# Reading a minibinder interface on an *Emiliania huxleyi* peptidylprolyl isomerase, change by change

## The starting design and how it sits

The target was a peptidylprolyl isomerase from the alga *Emiliania huxleyi*, possibly one domain of it. Enzymes of this class speed the cis–trans isomerization of peptide bonds that precede proline. The structures here are models and the binding outcomes are computed from them; nothing was measured.

Target sequence: GLTKRVVRAGTGECPSEGQSVEVHYTGSLADGSVFDSSRSRGKPIDFTLGMGEVIPGWDLGVSSMQVGEAAVLTIPPEFGYGSSGAGPIPPNATLTFEVELVS

Starting binder, an 89-residue minibinder: SMKLMLLAAYQNLPRFVPEYRALAEEDAGKMDGKRMAMIHRHAQKMLRKMKAYLKENPDDEEMKAVAADHEKLVRQYKPLVKIAKRANQ

Computed backbone of the complex, before any changes:
């Protein structure tokens, strides 16, 4: 299932559903190849938590993070892009995301 | 990437529509109208972002089909929000 491994502890409360959050991330496939990264663009992405703007694994995973926390999310396909895949993500892919909750 | 976020948003809405349709049939009082209204508002926001993406990427046939289908799903979701709000009064 969906798992999270804390790499660096954050502080304070976890963000609430409906709150805008900013995250840095690097996403990779099972073979280690990176398919997307906010760090190569030098700017975090923002989204509204819990509203389905991102894959379910992100809504669930980021909701458990404190500001400043860095973690690795392992996202099975049912919490990712499913059997359809998307762009560089093949069908039924397990995704690994290194995520930092910036704010 | 923006495209991957938009594709994720599109995949999520088909999960919500049948779930809430079934709940409306079973017991509309269990529907969370406030949360559903927020989801609807953000689904509309994502539709606007899909259209903006297509202005800059007019040859992306995948996103063109996704945006059209997402727009239909937003329309199907809207009456469920109305049902929930009435049930929550």
């Amino acid at each position: 299932g969906l798992t999270k491994r804390v790499v660096r502890a954050g502080t304070g409360e976890c963000p609430s559903e409906g709150q805008s959050v900013e995250v840095h991330y690097t996403g990779s496939l099972a073979d280690g190849s990176v398919f997307d990264s906010s760090r190569s663009r030098g700017k975090p992405i923002d989204f509204t938590l819990g509203m389905g703007e991102v894959i379910p694994g992100w809504d669930l995973g980021v909701s458990s993070m404190q500001v400043g926390e860095a973690a690795v999310l392992t996202i099975p396909p049912e919490f990712g892009y499913g059997s359809s895949g998307a762009g560089p993500i093949p069908p039924n892919a397990t995704l690994t995301f290194e995520v930092e909750l910036v704010s | 990437s923006m495209k991957l976020m938009l594709l994720a948003a599109y995949q999520n809405l088909p999960r919500f529509v049948p779930e809430y349709r079934a709940l409306a049939e079973e017991d509309a009082g269990k529907m969370d109208g406030k949360r559903m209204a927020m989801i609807h508002r953000h689904a509309q926001k994502m539709l606007r972002k899909m259209k903006a993406y297509l202005k800059e990427n007019p040859d992306d046939e995948e996103m063109k089909a996704v945006a059209a289908d997402h727009e239909k799903l937003v329309r199907q979701y809207k009456p469920l929000v109305k049902i929930a709000k009435r049930a929550n009064q």

The binder laid its first two helices against the target. In helix 1, L4 packed on a largely nonpolar patch (F35, Y81, A86 and I89, with D36 alongside), and A8 sat against V54, I55 and Y81. The side chain of Q11 hydrogen-bonded to the backbone of Y81, and that of N12 to the backbone of G52 and V54.

Helix 2 brought charge. Binder R35 formed a salt bridge with target E17, and K45 formed one with E53, where H42 also hydrogen-bonded. M38 packed on M51, and M46 on E53. At the chain's start, the backbone of S1 hydrogen-bonded to Y25 and D36. This design was the first baseline.

## R to K at position 86

Grafting R86K onto the baseline was predicted to leave its grip on the target unchanged. R86 sits in helix 3 and had no steady target contact; neither did the lysine. Swapping one positive side chain for another, away from the interface, probably gave the target nothing new to respond to. The baseline stayed as it was.

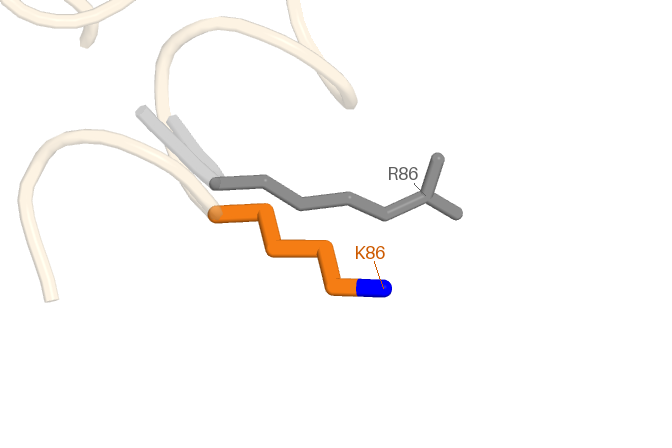
R86K in close-up, with the old side chain gray and the new one orange; no target residue, which would be blue, is close enough to be drawn. Throughout, dashed lines are the polar contacts of just the one model drawn; the text follows the consensus of the predictions, so the two can differ.

## A to L at position 9, R to L at position 35, K to R at position 45

So, the A9L, R35L, K45R variant versus the baseline: the variant was predicted to bind far weaker. A9 had packed on E53, R35 had paired with E17, and K45 had paired with E53. The model did not place the new side chains reliably, so their contacts cannot be read. Leucine cannot replace arginine's charge, which may have contributed, but the three changes came together and none can be blamed alone. The baseline was kept.

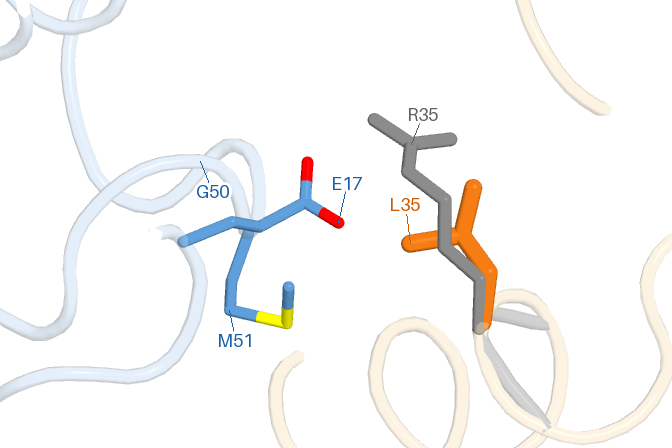
R35L, with the variant laid onto the earlier design's pose and target residues E17, G50 and M51 drawn.

## M to R at position 46

With M46R, the association of this binder with the target was predicted to deteriorate badly. M46, in helix 2, had packed on E53. An arginine near that acidic residue might look attractive on charge alone, yet the model gave no trustworthy placement for it. The contacts therefore do not explain the loss. The baseline kept its methionine.

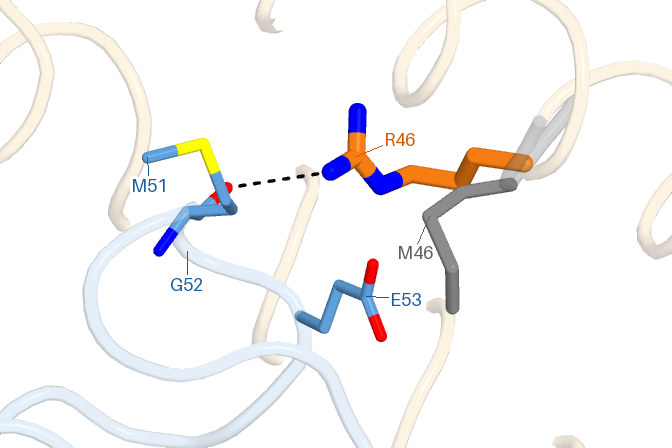
M46R in close-up, with target residues M51, G52 and E53.

## N to Y at position 12

The short version for N12Y: likely much worse binding, by prediction. N12, in helix 1, had packed on G52 and used its side chain to hydrogen-bond to the backbone of G52 and V54. Tyrosine is far larger, and its position could not be modelled with confidence. Losing the compact amide side chain is a plausible reason for the drop. The change was not carried forward.

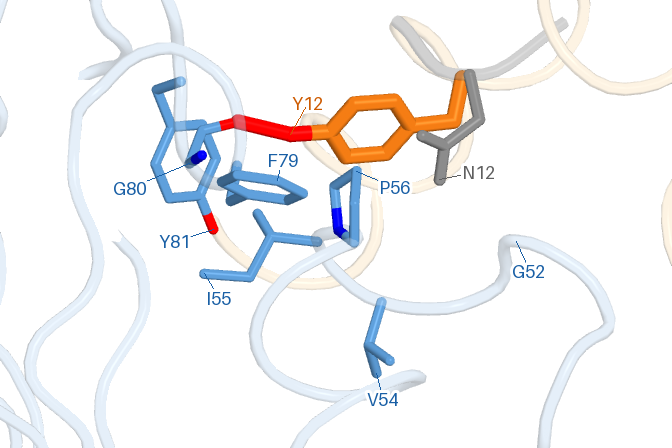
N12Y in close-up, with target residues G52, V54, I55, P56, F79, G80 and Y81.

## N to F at position 12

N12F rendered the binder less potent at binding the target, according to the prediction. Here the new contacts were readable: F12 packed on I55, P56 and G80, and the neighboring binder residue L13 gained packing on G52. The asparagine's hydrogen bonds to the backbone of G52 and V54 were gone. The added nonpolar contact probably did not repay that polar loss. N12 remained in the baseline.

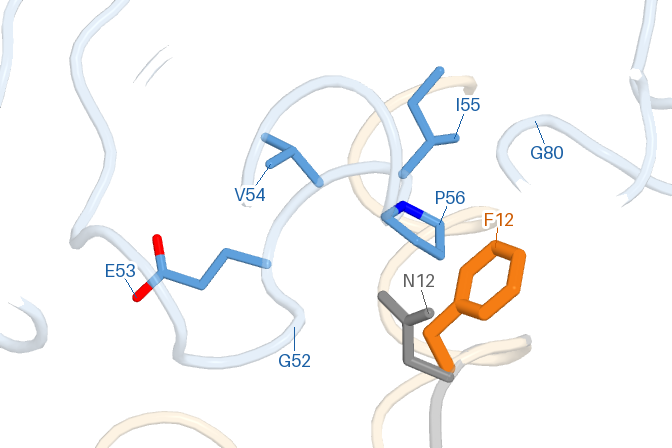
N12F in close-up, with target residues G52, E53, V54, I55, P56 and G80.

## Q to F at position 11

Outcome of Q11F: it was predicted to destabilize the complex with the target. Q11, in helix 1, had both packed on Y81 and hydrogen-bonded to its backbone through the side chain. Phenylalanine kept the packing but could not make the hydrogen bond, a likely part of the cost. Elsewhere, binder F16 gained packing on G52, while R35 lost its packing on E17. The baseline kept Q11.

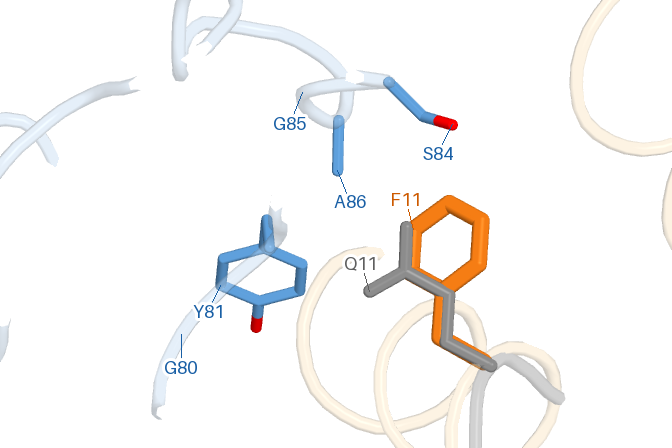
Q11F in close-up, with target residues G80, Y81, S84, G85 and A86.

## R to F at position 35

Grafting R35F onto the baseline was predicted to loosen its grip on the target greatly. R35, in helix 2, had packed on E17 and formed a salt bridge with it. Phenylalanine has no charge to offer that acidic residue, which probably mattered, though the model did not settle on a dependable position for the ring. The arginine stayed in the baseline.

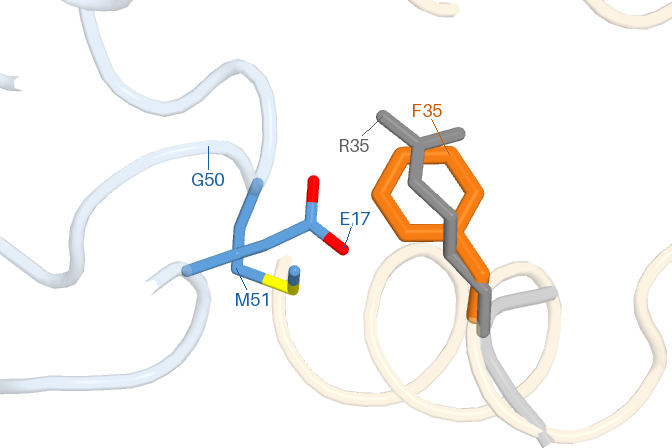
R35F, with the variant laid onto the earlier design's pose and target residues E17, G50 and M51 drawn.

## M to F at position 5, R to M at position 35, I to F at position 39

So, the M5F, R35M, I39F variant versus the baseline: the variant was predicted to bind weaker. M5 had only grazed a group of target residues that included F47, V54 and Y81, and I39 had lightly touched M51. R35 had held the salt bridge with E17, which methionine cannot form. That loss may have weighed on the result, but the new contacts were too uncertain to read and the changes were not separated. None was carried forward.

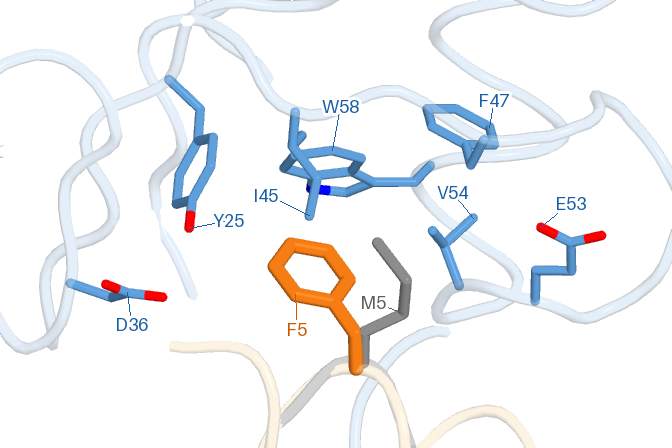
M5F in close-up, with target residues Y25, D36, I45, F47, E53, V54 and W58.

## A to V at position 9, R to N at position 15, I to T at position 39

With A9V, R15N and I39T, the association of this binder with the target was predicted to deteriorate badly. A9 had packed on E53; R15, also in helix 1, had made slight contact with P56, E78 and G80; I39 had lightly touched M51. Valine is bulkier than alanine, and asparagine lacks arginine's charge, but no single change can be held responsible. The modelled side chains were not placed securely. The baseline was unchanged.

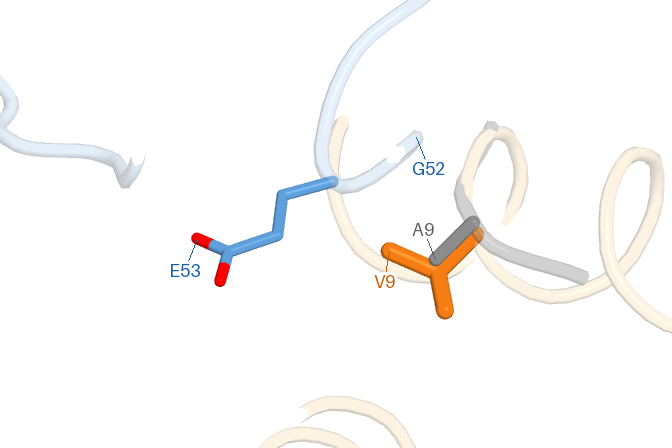
A9V in close-up, with target residues G52 and E53.

## M to L at position 46

The short version for M46L: likely much worse binding, by prediction. This was a milder swap than arginine at the same position, one nonpolar side chain for another. M46 had packed on E53, but the leucine's placement was unreliable. With so similar a residue, the contacts offer no clear reason for so large a loss. Methionine stayed in the baseline.

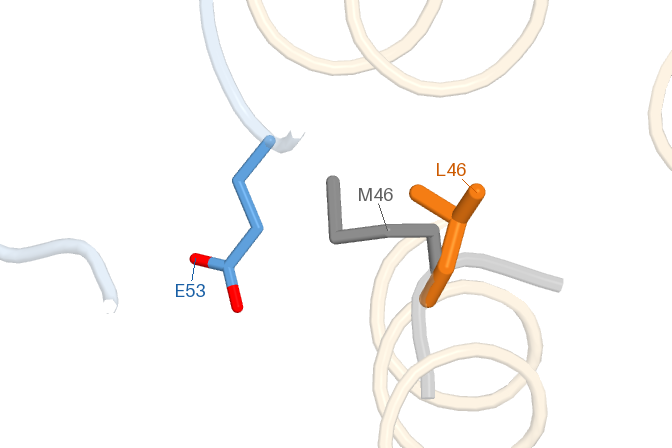
M46L in close-up, with target residue E53.

## S to R at position 1

S1R rendered the binder neither more nor less potent at binding the target, as predicted. S1 lies in the loop before helix 1, and its backbone had hydrogen-bonded to Y25 and D36. Those bonds disappeared, and R1 packed on target R41 instead, placing two positive charges close together. That new packing may have offset some of the loss and the repulsion. The baseline kept its serine.

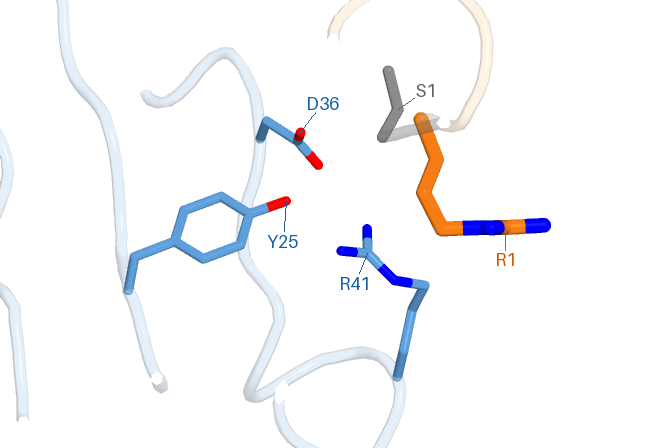
S1R in close-up, with target residues Y25, D36 and R41.

## R to D at position 35

Outcome of R35D: it was predicted to destabilize the complex with the target. Aspartate reversed the charge that had paired with E17, and D35 made no steady target contact. Two negative side chains would be expected to repel, a likely reason for the loss. Binder Q11 also lost its packing on Y81, and H42 its packing on T48. R35 remained in the baseline.

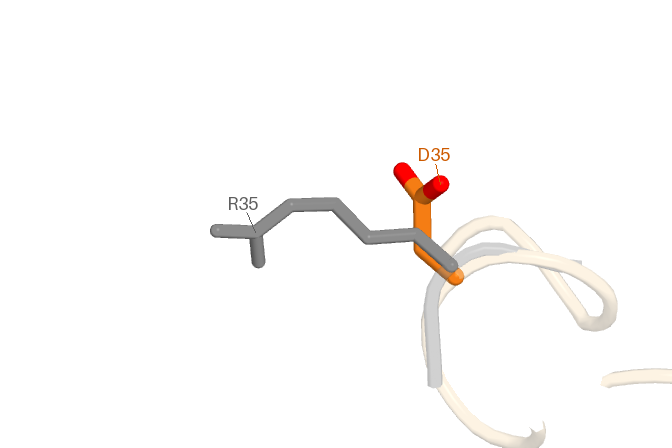
R35D, with the old binder laid onto the new pose; no target residue is close enough to be drawn.

## S to Q at position 1

Grafting S1Q onto the baseline was predicted to improve its grip on the target. The serine's backbone hydrogen bonds to Y25 and D36 were lost, and Q1 made only slight contact with D36 and R41. On contacts alone this looks like a poor exchange, so they do not explain the gain. Q1 was nevertheless carried forward, and the design containing it became the new baseline.

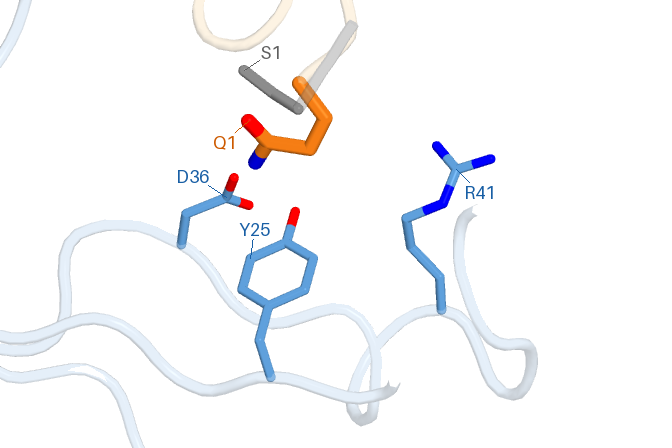
S1Q in close-up, with target residues Y25, D36 and R41.

## K to H at position 3, L to A at position 7, P to K at position 14

So, the K3H, L7A, P14K variant versus the baseline: the variant was predicted to bind tighter. All three positions are in helix 1. H3 came lightly against G87, A7 kept only slight contact with Y81 and A86 where L7 had packed on A86, and K14, like P14, touched nothing steadily. Elsewhere, M5 now packed on E53 and V54, and the side chain of Q11 hydrogen-bonded to the backbone of G85. Those gains may account for the improvement, but it cannot be assigned to any one change. All three joined Q1 in the new baseline.

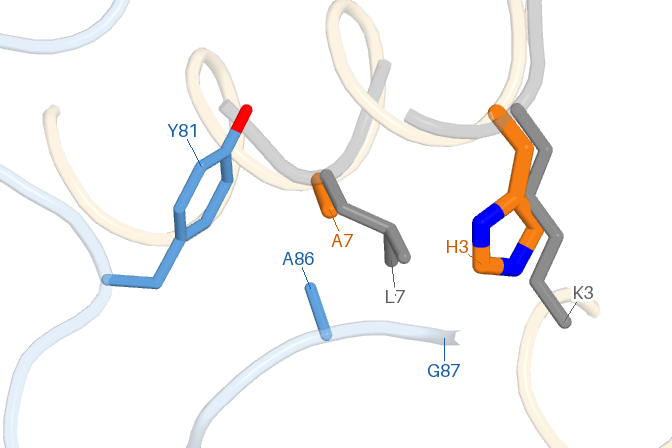
L7A and K3H in close-up, with target residues Y81, A86 and G87.

## E to R at position 62

With E62R, the association of this binder with the target was predicted to deteriorate. E62, in helix 3, had made slight contact with G87, and R62 did much the same. The charge was reversed, but the listed contacts do not show why that should matter. Glutamate stayed in the baseline.

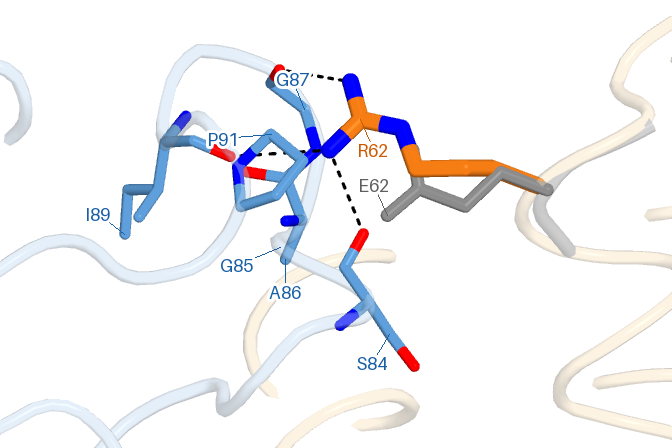
E62R, with the old binder laid onto the new pose and target residues S84, G85, A86, G87, I89 and P91 drawn.

## Q to S at position 1

The short version for Q1S: likely better binding, by prediction. In this baseline, Q1 had packed on R41 and hydrogen-bonded to it. Serine restored the backbone hydrogen bonds to Y25 and D36, while the side chain of E62 gained one to the backbone of G87; M5 lost its packing on E53. The added hydrogen bonds may explain the gain. S1 was carried forward with H3, A7 and K14, so the preference at position 1 had reversed once the rest of the design changed.

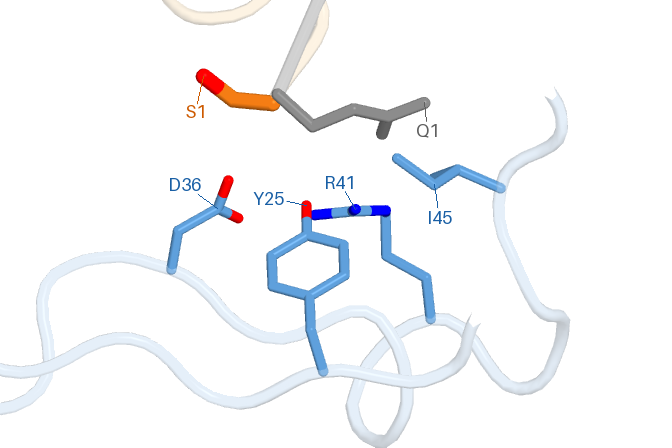
Q1S in close-up, with target residues Y25, D36, R41 and I45.

## A to L at position 8, N to V at position 12, E to D at position 62

A8L, N12V and E62D together rendered the binder far less potent at binding the target, by prediction. A8 had packed on V54, I55 and Y81; N12 had hydrogen-bonded to the backbone of G52 and V54; E62 had hydrogen-bonded to the backbone of G87. Valine cannot make the asparagine's side-chain hydrogen bonds, a possible contributor, but the changes were not separated and their new contacts could not be trusted. The baseline stood.

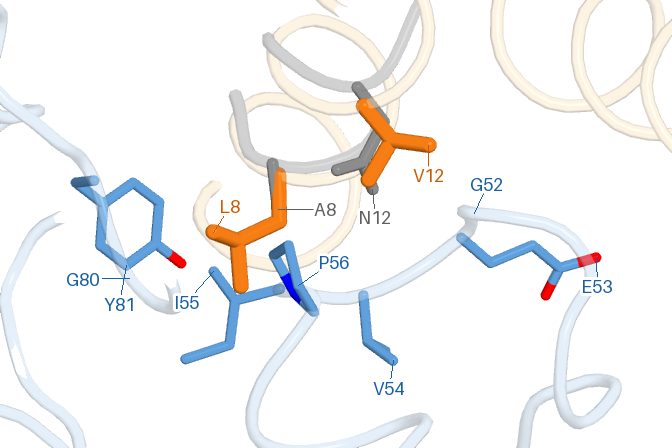
A8L and N12V, with the variant laid onto the earlier design's pose and target residues G52, E53, V54, I55, P56, G80 and Y81 drawn.

## I to Q at position 39

Outcome of I39Q: it was predicted to destabilize the complex with the target severely. I39, in helix 2, now packed on M51, whereas Q39 only skimmed G50 and M51. Replacing a nonpolar side chain with a polar one beside methionine probably weakened this part of the interface. Isoleucine was retained.

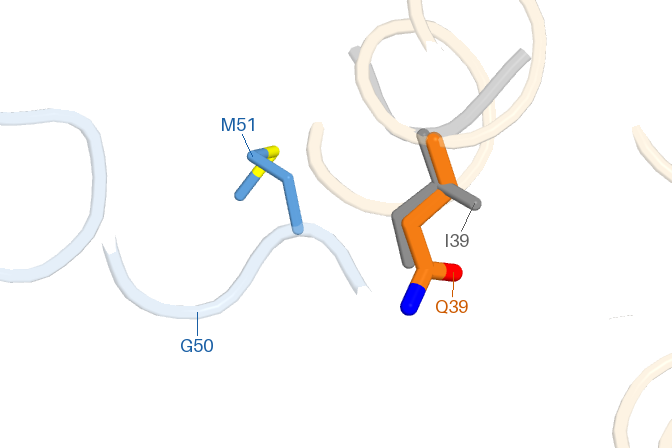
I39Q in close-up, with target residues G50 and M51.

## F to T at position 16

Grafting F16T onto the baseline was predicted to leave its grip on the target unchanged. F16, near the end of helix 1, had packed on G52, and T16 made no steady target contact. That packing was probably worth little to the complex. The baseline kept phenylalanine.

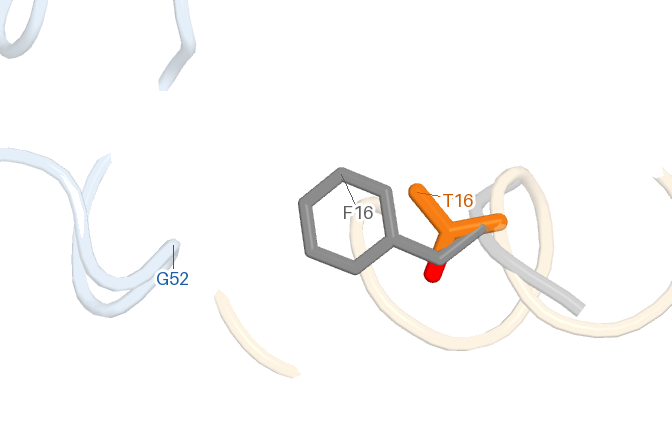
F16T in close-up, with target residue G52.

## The design that came out ahead

The best design was therefore the one reached with Q1S. It differed from the start by K3H, L7A and P14K, with serine back at position 1, and was predicted to bind far better than the starting design.

Final binder sequence: SMHLMLAAAYQNLKRFVPEYRALAEEDAGKMDGKRMAMIHRHAQKMLRKMKAYLKENPDDEEMKAVAADHEKLVRQYKPLVKIAKRANQ

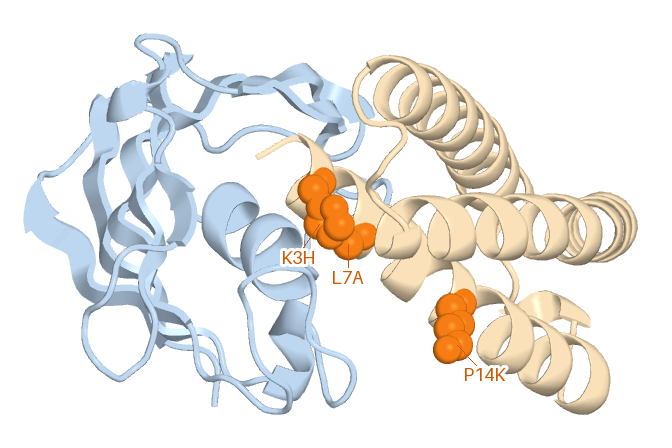
The whole final complex, with the target pale blue, the binder pale orange, and the side chains that differ from the start shown as orange spheres.

## What this target wants from a binder

The predictions favored a mixed interface, with small or nonpolar side chains set among well-placed polar ones. The clearest requirement was arginine at binder position 35, facing target E17. Phenylalanine and aspartate each failed there alone, and leucine and methionine failed in combinations. A positive charge is the sensible choice; a neutral or negative one is best avoided.

Position 12 favored asparagine, whose side chain reached the backbone of G52 and V54. Aromatic replacements lost, even when phenylalanine found new packing, and valine lost within a group. Position 11 favored glutamine, which could pack on Y81 and still hydrogen-bond to the target's backbone.

In helix 2, position 39 favored nonpolar isoleucine against M51 over polar glutamine. Position 46 favored methionine over both arginine and leucine, for reasons the contacts leave open. Alanines 8 and 9 suit close packing, but their larger replacements were tried only alongside other changes, so the case against bulk there is suggestive. L4, M38, H42 and K45 also contributed contacts, though none was tested alone.

Glutamate was favored over arginine at position 62. Position 1 depended on its surroundings: serine won in the final setting, glutamine in an earlier one. Positions 16 and 86 tolerated the single changes tried. The gain from H3, A7 and K14 belongs to the set, and it favors preserving them together until they are tested apart.